Substitutions in a nanobody directed at a DUF4468 domain-containing protein

The target is a DUF4468 domain-containing protein from Prevotellaceae: MKRILFLLSFALMGVLNMAAQGRVQGSFAPLKGESRVNFDMVFMNIHGMSEADFSTYETDWQKDKPEVVGIFTNDANRTLGDGLTIGHFPDAPYTLKVVVNSVSTKGDYLCDVLLLDAQQHEIARIDALKTRGGVWGTKLNLIKQGAESAGKACGKALKAALKKVGK

The starting binder is a nanobody, numbered sequentially along its chain: EVQLVESGGGLVQPGGSLTLSCAASGSTFSISSMAWYRQAPGKKRELVAGISRGGIIDYMDSVKGRFTISRDNAKNSVYLQMNSLRAEDTAVYYCAAIEIDGYDRPEYWGQGTLVTVSS

Modelled complex:
Amino acid sequence: MKRILFLLSFALMGVLNMAAQGRVQGSFAPLKGESRVNFDMVFMNIHGMSEADFSTYETDWQKDKPEVVGIFTNDANRTLGDGLTIGHFPDAPYTLKVVVNSVSTKGDYLCDVLLLDAQQHEIARIDALKTRGGVWGTKLNLIKQGAESAGKACGKALKAALKKVGK
Amino acid sequence: EVQLVESGGGLVQPGGSLTLSCAASGSTFSISSMAWYRQAPGKKRELVAGISRGGIIDYMDSVKGRFTISRDNAKNSVYLQMNSLRAEDTAVYYCAAIEIDGYDRPEYWGQGTLVTVSS
């Protein structure tokens, strides 16, 4: 009785966490026919600041931002690994837009992943991907370490969403 | 259940060099980054250098340009090349490993290896 209730409790908590993290809305089916998807990444909040305010606070941010975006896409592509490439493809019919809702001082990311059509209309999304950053390094290096984890999580979630798409 | 084994410490004169090595064994697939920390007598343990699996590197300011961290993912090993050593570098050096799900501090530590920089 006690061990069964304990196992059911853990299973329920695990299911609720998956549902609260990485919830898929809409369908990623359009990507099944594509080899490339355009990429966009926007930062709504970094260390409790807008990106504009953070750029004033951390003067190296604009120099480091392209590397952060590159780390994210590299880890997403490495994890995705099924013939679809996320990158700078402005002529591709779809855009994968990552909205970084927050980055903590340790590089913890909270992201939504949006699939947009050519008219920039949202046709699907993955909500509330949360990842932990790091335990060492400067604030900018922690943002970069967080991008490794967030990119991996994005690739894993996208791969899972594509597997659930029917024939 | 990662084990870390350090080597390479010793006595060296100011301006000298040492290479520290750390080999990881066990469930190393769970490791996201590795780092070197040091602790001098009477001081708090401090980060010296860190390296992620993807090659993101950071150094404490006082060792930049003198120390180089590197990682061989195939051998699950991390190295610290220490050049232009100073008396202030005297400390016990610890290898550390951080799990992918790590929280506030490294989960695994080596035994430490003593580096003494003395005339």

All structures and effects on binding described here are computed predictions, not measurements.

The first design carries A35V, and the binder is now predicted to bind the target less readily. Ala35, in the binder's CDR1, only grazes the target's Trp136, and with valine there the complex cannot be modelled reliably. There may be too little room for a branched side chain. The starting design is retained.

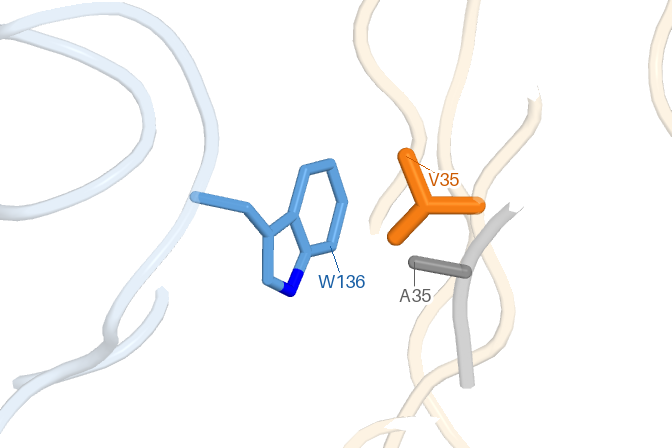
A35V beside the target's Trp136, with the old side chain in gray, the new one in orange and the target in blue. Only one of the repeated predictions is pictured each time, with dashes for its possible hydrogen bonds; the description keeps to bonds found in a majority of the models.

G54K seems, in the prediction, to hurt binding severely. Gly54 of the binder's CDR2 lies at the edge of contact with the target's Glu148, but the lysine variant has no dependable placement on the target. A nearby acid does not guarantee a salt bridge, and the long cationic chain may be hard to accommodate with the target's Arg78 also in the vicinity. Glycine stays.

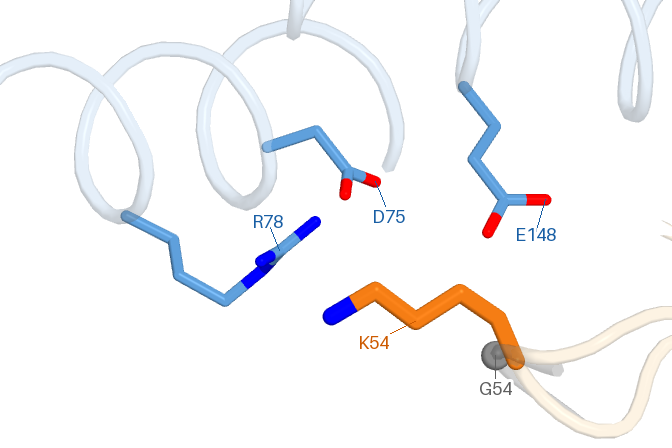
G54K with the target's Asp75, Arg78 and Glu148.

Modelling S52T suggests much better binding to the target. Ser52 in the binder's CDR2 hydrogen-bonds to the target's Glu148, and threonine keeps that bond while also packing against the target's Trp136 and Gln145. The added methyl group probably fills space at the interface without displacing the hydroxyl. In CDR3, the backbone of Tyr103 gains a hydrogen bond to the target's Lys106, while that of Asp101 loses its bond to the target's Arg132. This becomes the best design so far.

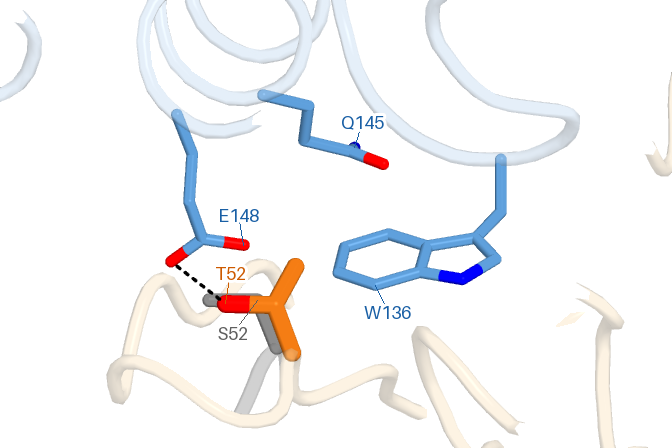
S52T with the target's Trp136, Gln145 and Glu148.

Once S32F is introduced into that design, the predicted interaction weakens sharply. The binder's Ser32, in CDR1, has no lasting contact with the target, and the phenylalanine variant yields no trustworthy complex. The contacts do not explain the loss, and the substitution is set aside.

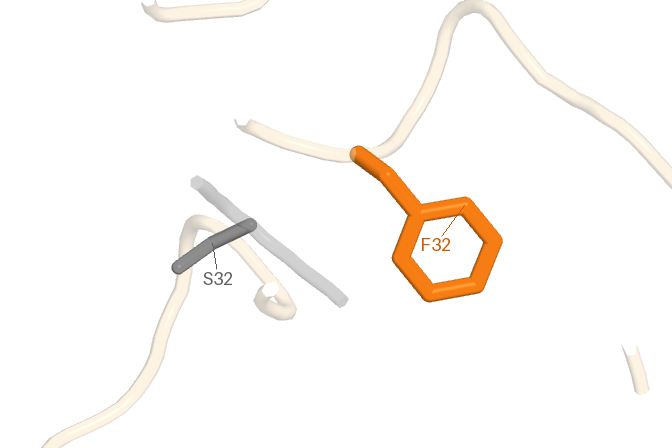
S32F, with no target residue near enough to be drawn.

With D101Y, the binder is expected to engage the target far less readily. Asp101 in CDR3 only brushes the target's Arg132, and with tyrosine the binding mode becomes uncertain. The loop may need the negative charge or may not tolerate a bulky ring here, so aspartate is kept.

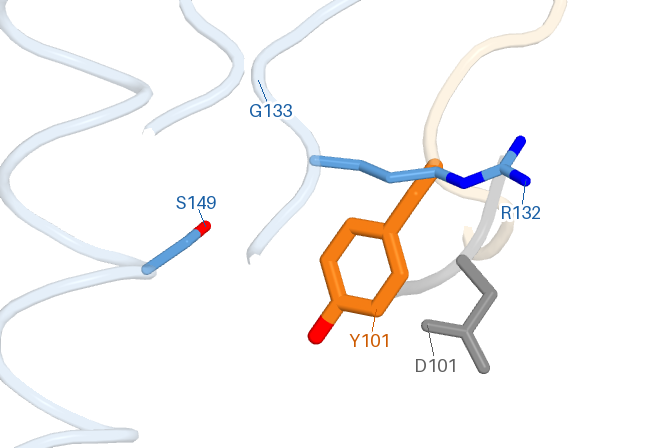
D101Y laid onto the earlier design's pose, with the target's Arg132, Gly133 and Ser149.

S33I appears to do great harm to predicted binding. The binder's Ser33, in CDR1, both rests against and hydrogen-bonds to the target's Trp136. Isoleucine is larger and lacks a hydroxyl, so crowding or the missing bond could explain why no convincing complex emerges. The design with S52T alone remains the best so far.

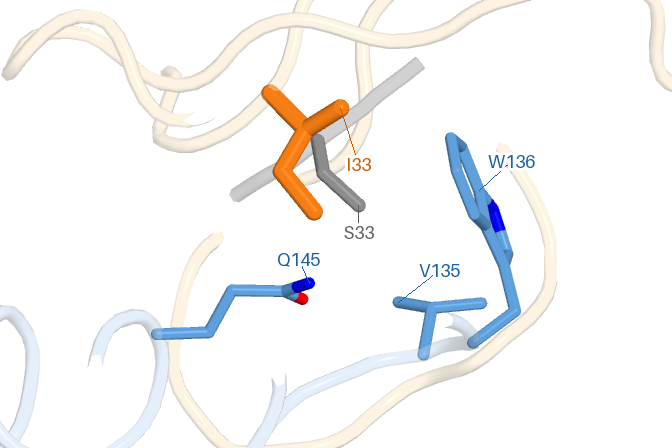
S33I with the target's Val135, Trp136 and Gln145.

The calculation for G50Y/I57T/Y103S points to much poorer binding. Beforehand, the binder's Gly50 in CDR2 just reaches the target's Trp136, and the backbone of its Ile57 hydrogen-bonds to the target's Asn141. Its Tyr103 lies against the target's Lys106 and Arg132, with hydrogen bonds to Asp108 and, through its own backbone, to Lys106. The variant cannot be placed with confidence. Tyrosine at position 50 may crowd the tryptophan, and serine at 103 gives up an aromatic surface, but the effects cannot be separated. None of the substitutions is kept.

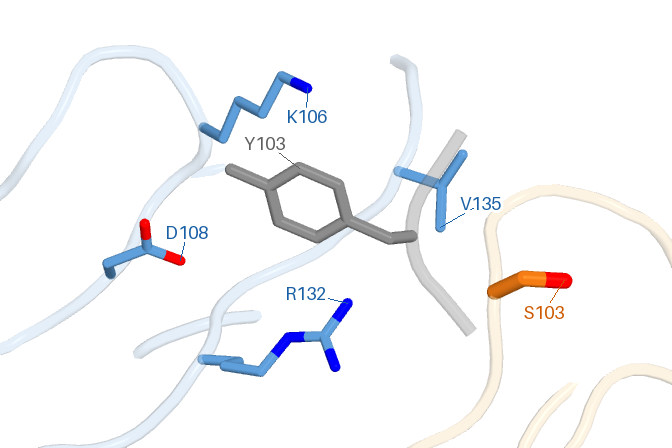
Y103S with the target's Lys106, Asp108, Arg132 and Val135.

When T52L/I56V/Y103E is introduced, the modelled interaction becomes far weaker, with no well-defined arrangement of the two proteins. Leucine removes the hydroxyl that the binder's Thr52 offers to the target's Glu148. Valine shortens Ile56 of CDR2, which nestles among the target's Ile71, Lys144, Gln145 and Glu148. Glutamate replaces the ring of the binder's Tyr103 with an acid that could repel the target's Asp108. Any of these might contribute, and the design is discarded.

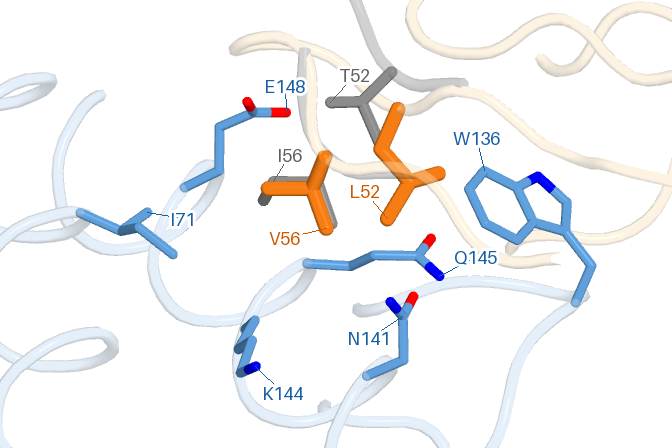
I56V and T52L laid onto the earlier design's pose, with the target's Ile71, Trp136, Asn141, Lys144, Gln145 and Glu148.

Carrying G50Y/I57V/Y103F, the binder is predicted to bind much less readily, and its position on the target is unresolved. Valine could in principle preserve the backbone bond from the binder's position 57 to the target's Asn141. Phenylalanine retains the ring at 103, though not the hydroxyl suited to the target's Asp108. The recurrence of G50Y makes crowding at the target's Trp136 a plausible cause, but that substitution has not been tested alone. The best design so far is unchanged.

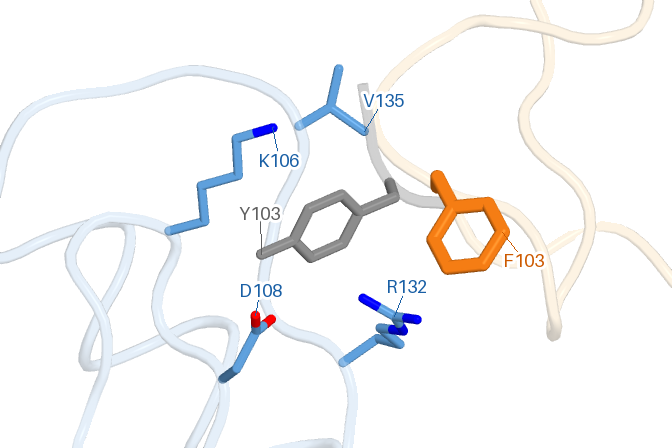
Y103F with the target's Lys106, Asp108, Arg132 and Val135.

D58N seems to be very damaging to computed binding. The binder's Asp58, in CDR2, sits against the target's Trp136, Gly137 and Asn141 and hydrogen-bonds to the backbone of its Thr138. Asparagine is nearly the same size yet gives no reliable complex, which suggests that this target loop prefers a charged carboxylate, the stronger hydrogen-bond acceptor. Aspartate is retained.

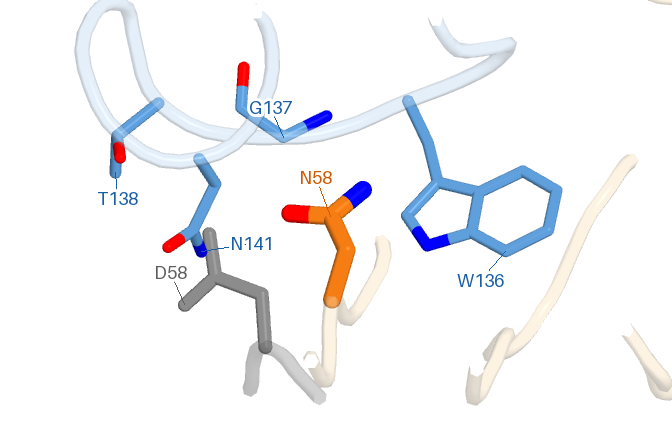
D58N with the target's Trp136, Gly137, Thr138 and Asn141.

Evaluating G54Y suggests far poorer predicted binding. The binder's Gly54 hydrogen-bonds through its backbone to the target's Glu148, whereas tyrosine packs against the target's Ile71, Asn74, Asp75 and Glu148 and bonds to Asp75. The binder shifts, so that its Phe29 meets the target's Arg78 and its Ser32 bonds to Glu148, while its Arg53 comes close to the like charge of Arg78. It also loses the hydrogen bonds from Ser33 to the target's Trp136 and from Thr52 to the target's Glu148, along with the packing of Ile56 against the target's Ile71. Together with G54K, this implies that a large side chain here unseats CDR2, at a cost that new contacts do not repay. Glycine again stays.

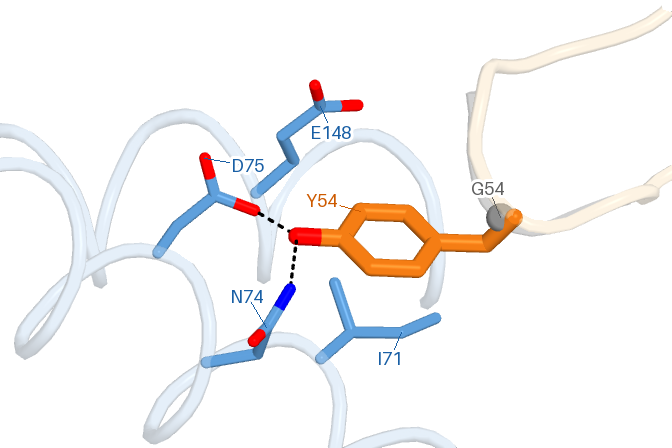
G54Y, with the old binder laid onto the new pose beside the target's Ile71, Asn74, Asp75 and Glu148.

Once G102R/D104E/P106D is introduced into CDR3, the predicted interaction weakens greatly. The binder's Gly102 had skimmed the target's Arg132 and Val135, its Asp104 had formed a salt bridge with the target's Lys106, and its Pro106 had rested on Val135. The variant settles into no clear binding mode. Arginine might be repelled by the target's Arg132, and replacing both a glycine and a proline could reshape the loop, but the cause is not isolated. All three substitutions are dropped.

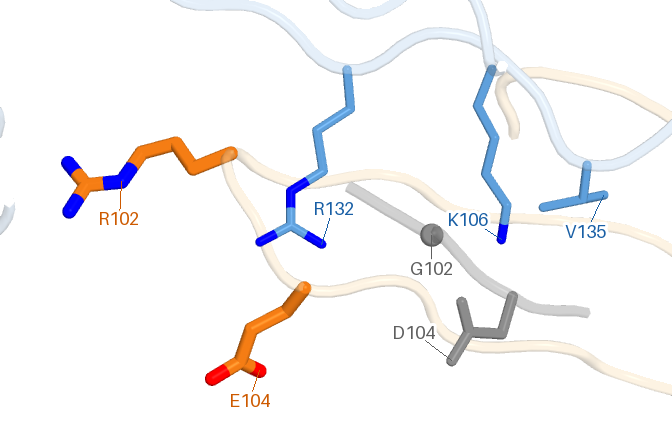
G102R and D104E laid onto the earlier design's pose, with the target's Lys106, Arg132 and Val135.

With T52V, the binder is expected to bind far less readily, and no credible complex is found. Valine has almost the shape of threonine and could offer similar packing to the target's Trp136 and Gln145, but its side chain cannot hydrogen-bond to Glu148. This close comparison argues that the binder needs the hydroxyl at position 52, and threonine is carried forward.

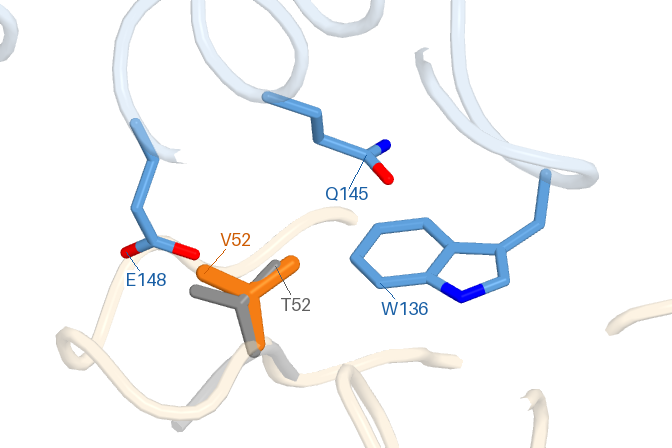
T52V laid onto the earlier design's pose, with the target's Trp136, Gln145 and Glu148.

P106E seems to help predicted binding. The binder's Pro106 lay against the target's Val135, whereas glutamate makes no persistent contact, so the benefit is probably indirect. Removing the rigid proline may let CDR3 rearrange: its Ile100 now packs against the target's Arg132, its Gly102 forms a backbone-to-backbone hydrogen bond with that arginine, and its Asp101 gains a salt bridge to the target's Lys156. In exchange, the binder's Ser33 loses its bond to the target's Trp136, and its Asp58 loses both the bond to the target's Thr138 and the packing against Asn141. S52T/P106E becomes the best design so far.

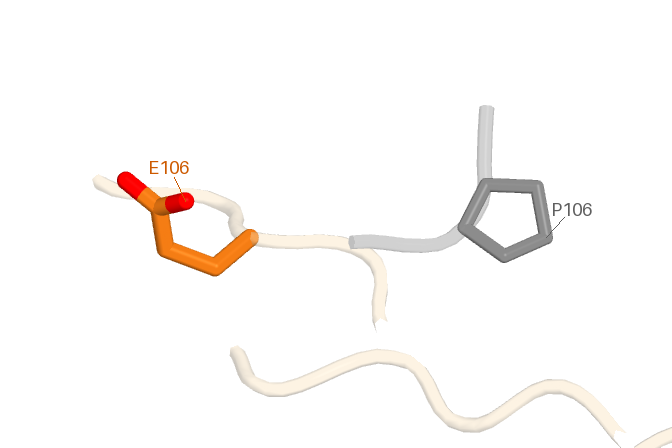
P106E, with the old binder laid onto the new pose and no target residue near enough to be drawn.

Modelling F29D/S32F/D101E on that design suggests better binding. In CDR1, Phe29 had no lasting contact, and aspartate only grazes the target's Lys152. The binder's Ser32 scarcely reached the target's Glu148, but phenylalanine lies along the helix at Gln145, Glu148 and Ser149. At the binder's position 101, the longer glutamate keeps the salt bridge to the target's Lys156 and adds one to Lys152. No single substitution can be credited, and since S32F was very harmful earlier, its effect appears to depend on the surrounding sequence. All three join the best design so far.

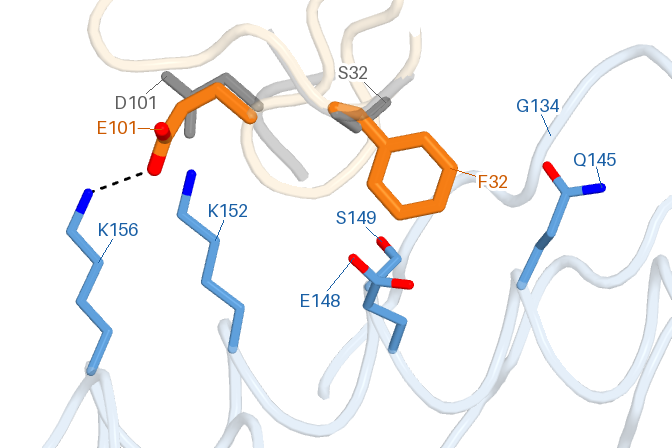
S32F and D101E, with the old binder laid onto the new pose beside the target's Gly134, Gln145, Glu148, Ser149, Lys152 and Lys156.

When I56N/D104K/R105W is added, the computed interaction becomes much weaker. Asparagine trades the packing of the binder's Ile56 against the target's Ile71, Lys144, Gln145 and Glu148 for a hydrogen bond to Glu148. In CDR3, Asp104 had lightly touched the target's Met13, Asn17 and Arg132, and lysine holds no contact. Tryptophan removes the like-charge pairing of the binder's Arg105 with the target's Arg132 and still packs there, but gives up the packing against Val135 and a bond to the backbone of Gly133. The backbone of the binder's Tyr103 also loses its bond to Arg132. The lost packing and bonds probably outweigh any relief of repulsion, although each substitution's share is unknown, and none is kept.

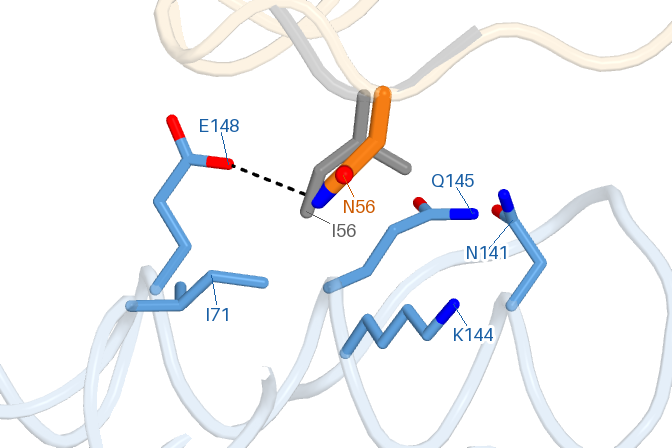
I56N with the target's Ile71, Asn141, Lys144, Gln145 and Glu148.

The best design overall carries F29D/S32F/S52T/D101E/P106E and is predicted to bind far better than the starting nanobody, through a confidently modelled interface. Its sequence is: EVQLVESGGGLVQPGGSLTLSCAASGSTDSIFSMAWYRQAPGKKRELVAGITRGGIIDYMDSVKGRFTISRDNAKNSVYLQMNSLRAEDTAVYYCAAIEIEGYDREEYWGQGTLVTVSS

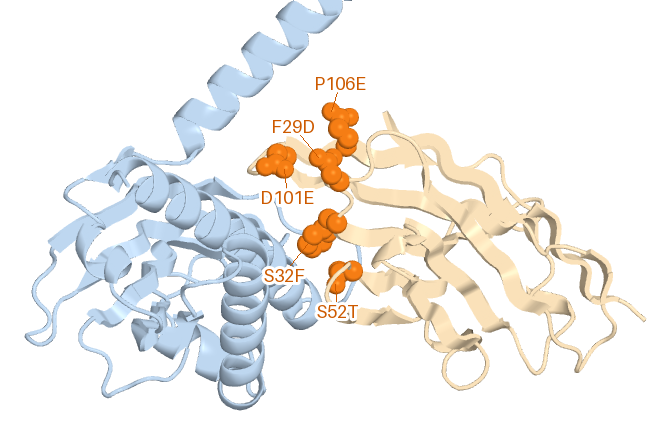
The whole final complex, with the target in pale blue, the binder in pale orange and the side chains that differ from the start as orange spheres.

The predictions favor a binder that surrounds the target's Trp136 and lies along the helix bearing Gln145 and Glu148. The binder's Ser33, framework Leu47, Thr52 and Asp58 meet the tryptophan, with a small side chain preferred at 33 and a carboxylate at 58. Position 52 does best with threonine, which combines packing with a hydroxyl for the target's Glu148. The backbones of the binder's Gly54 and Ile57 bond to the helix, while its hydrophobic Ile56 and, in the final sequence context, its aromatic Phe32 cover the helical surface.

In CDR3, the favored arrangement places an acid at 101 within reach of the target's Lys152 and Lys156. The binder's Ile98, Ile100, Gly102, Tyr103 and Arg105 follow the target from Lys130 to Val135 through packing and hydrogen bonds involving the backbone, and glutamate is preferred to proline at 106. The predictions disfavor added bulk at the binder's positions 33, 35 and 54, and possibly 50, as well as loss of the hydroxyl at 52 or of the acids at 58 and 101. They also argue for keeping Ile56 and Tyr103, though less firmly, since these were replaced only in combination with other substitutions.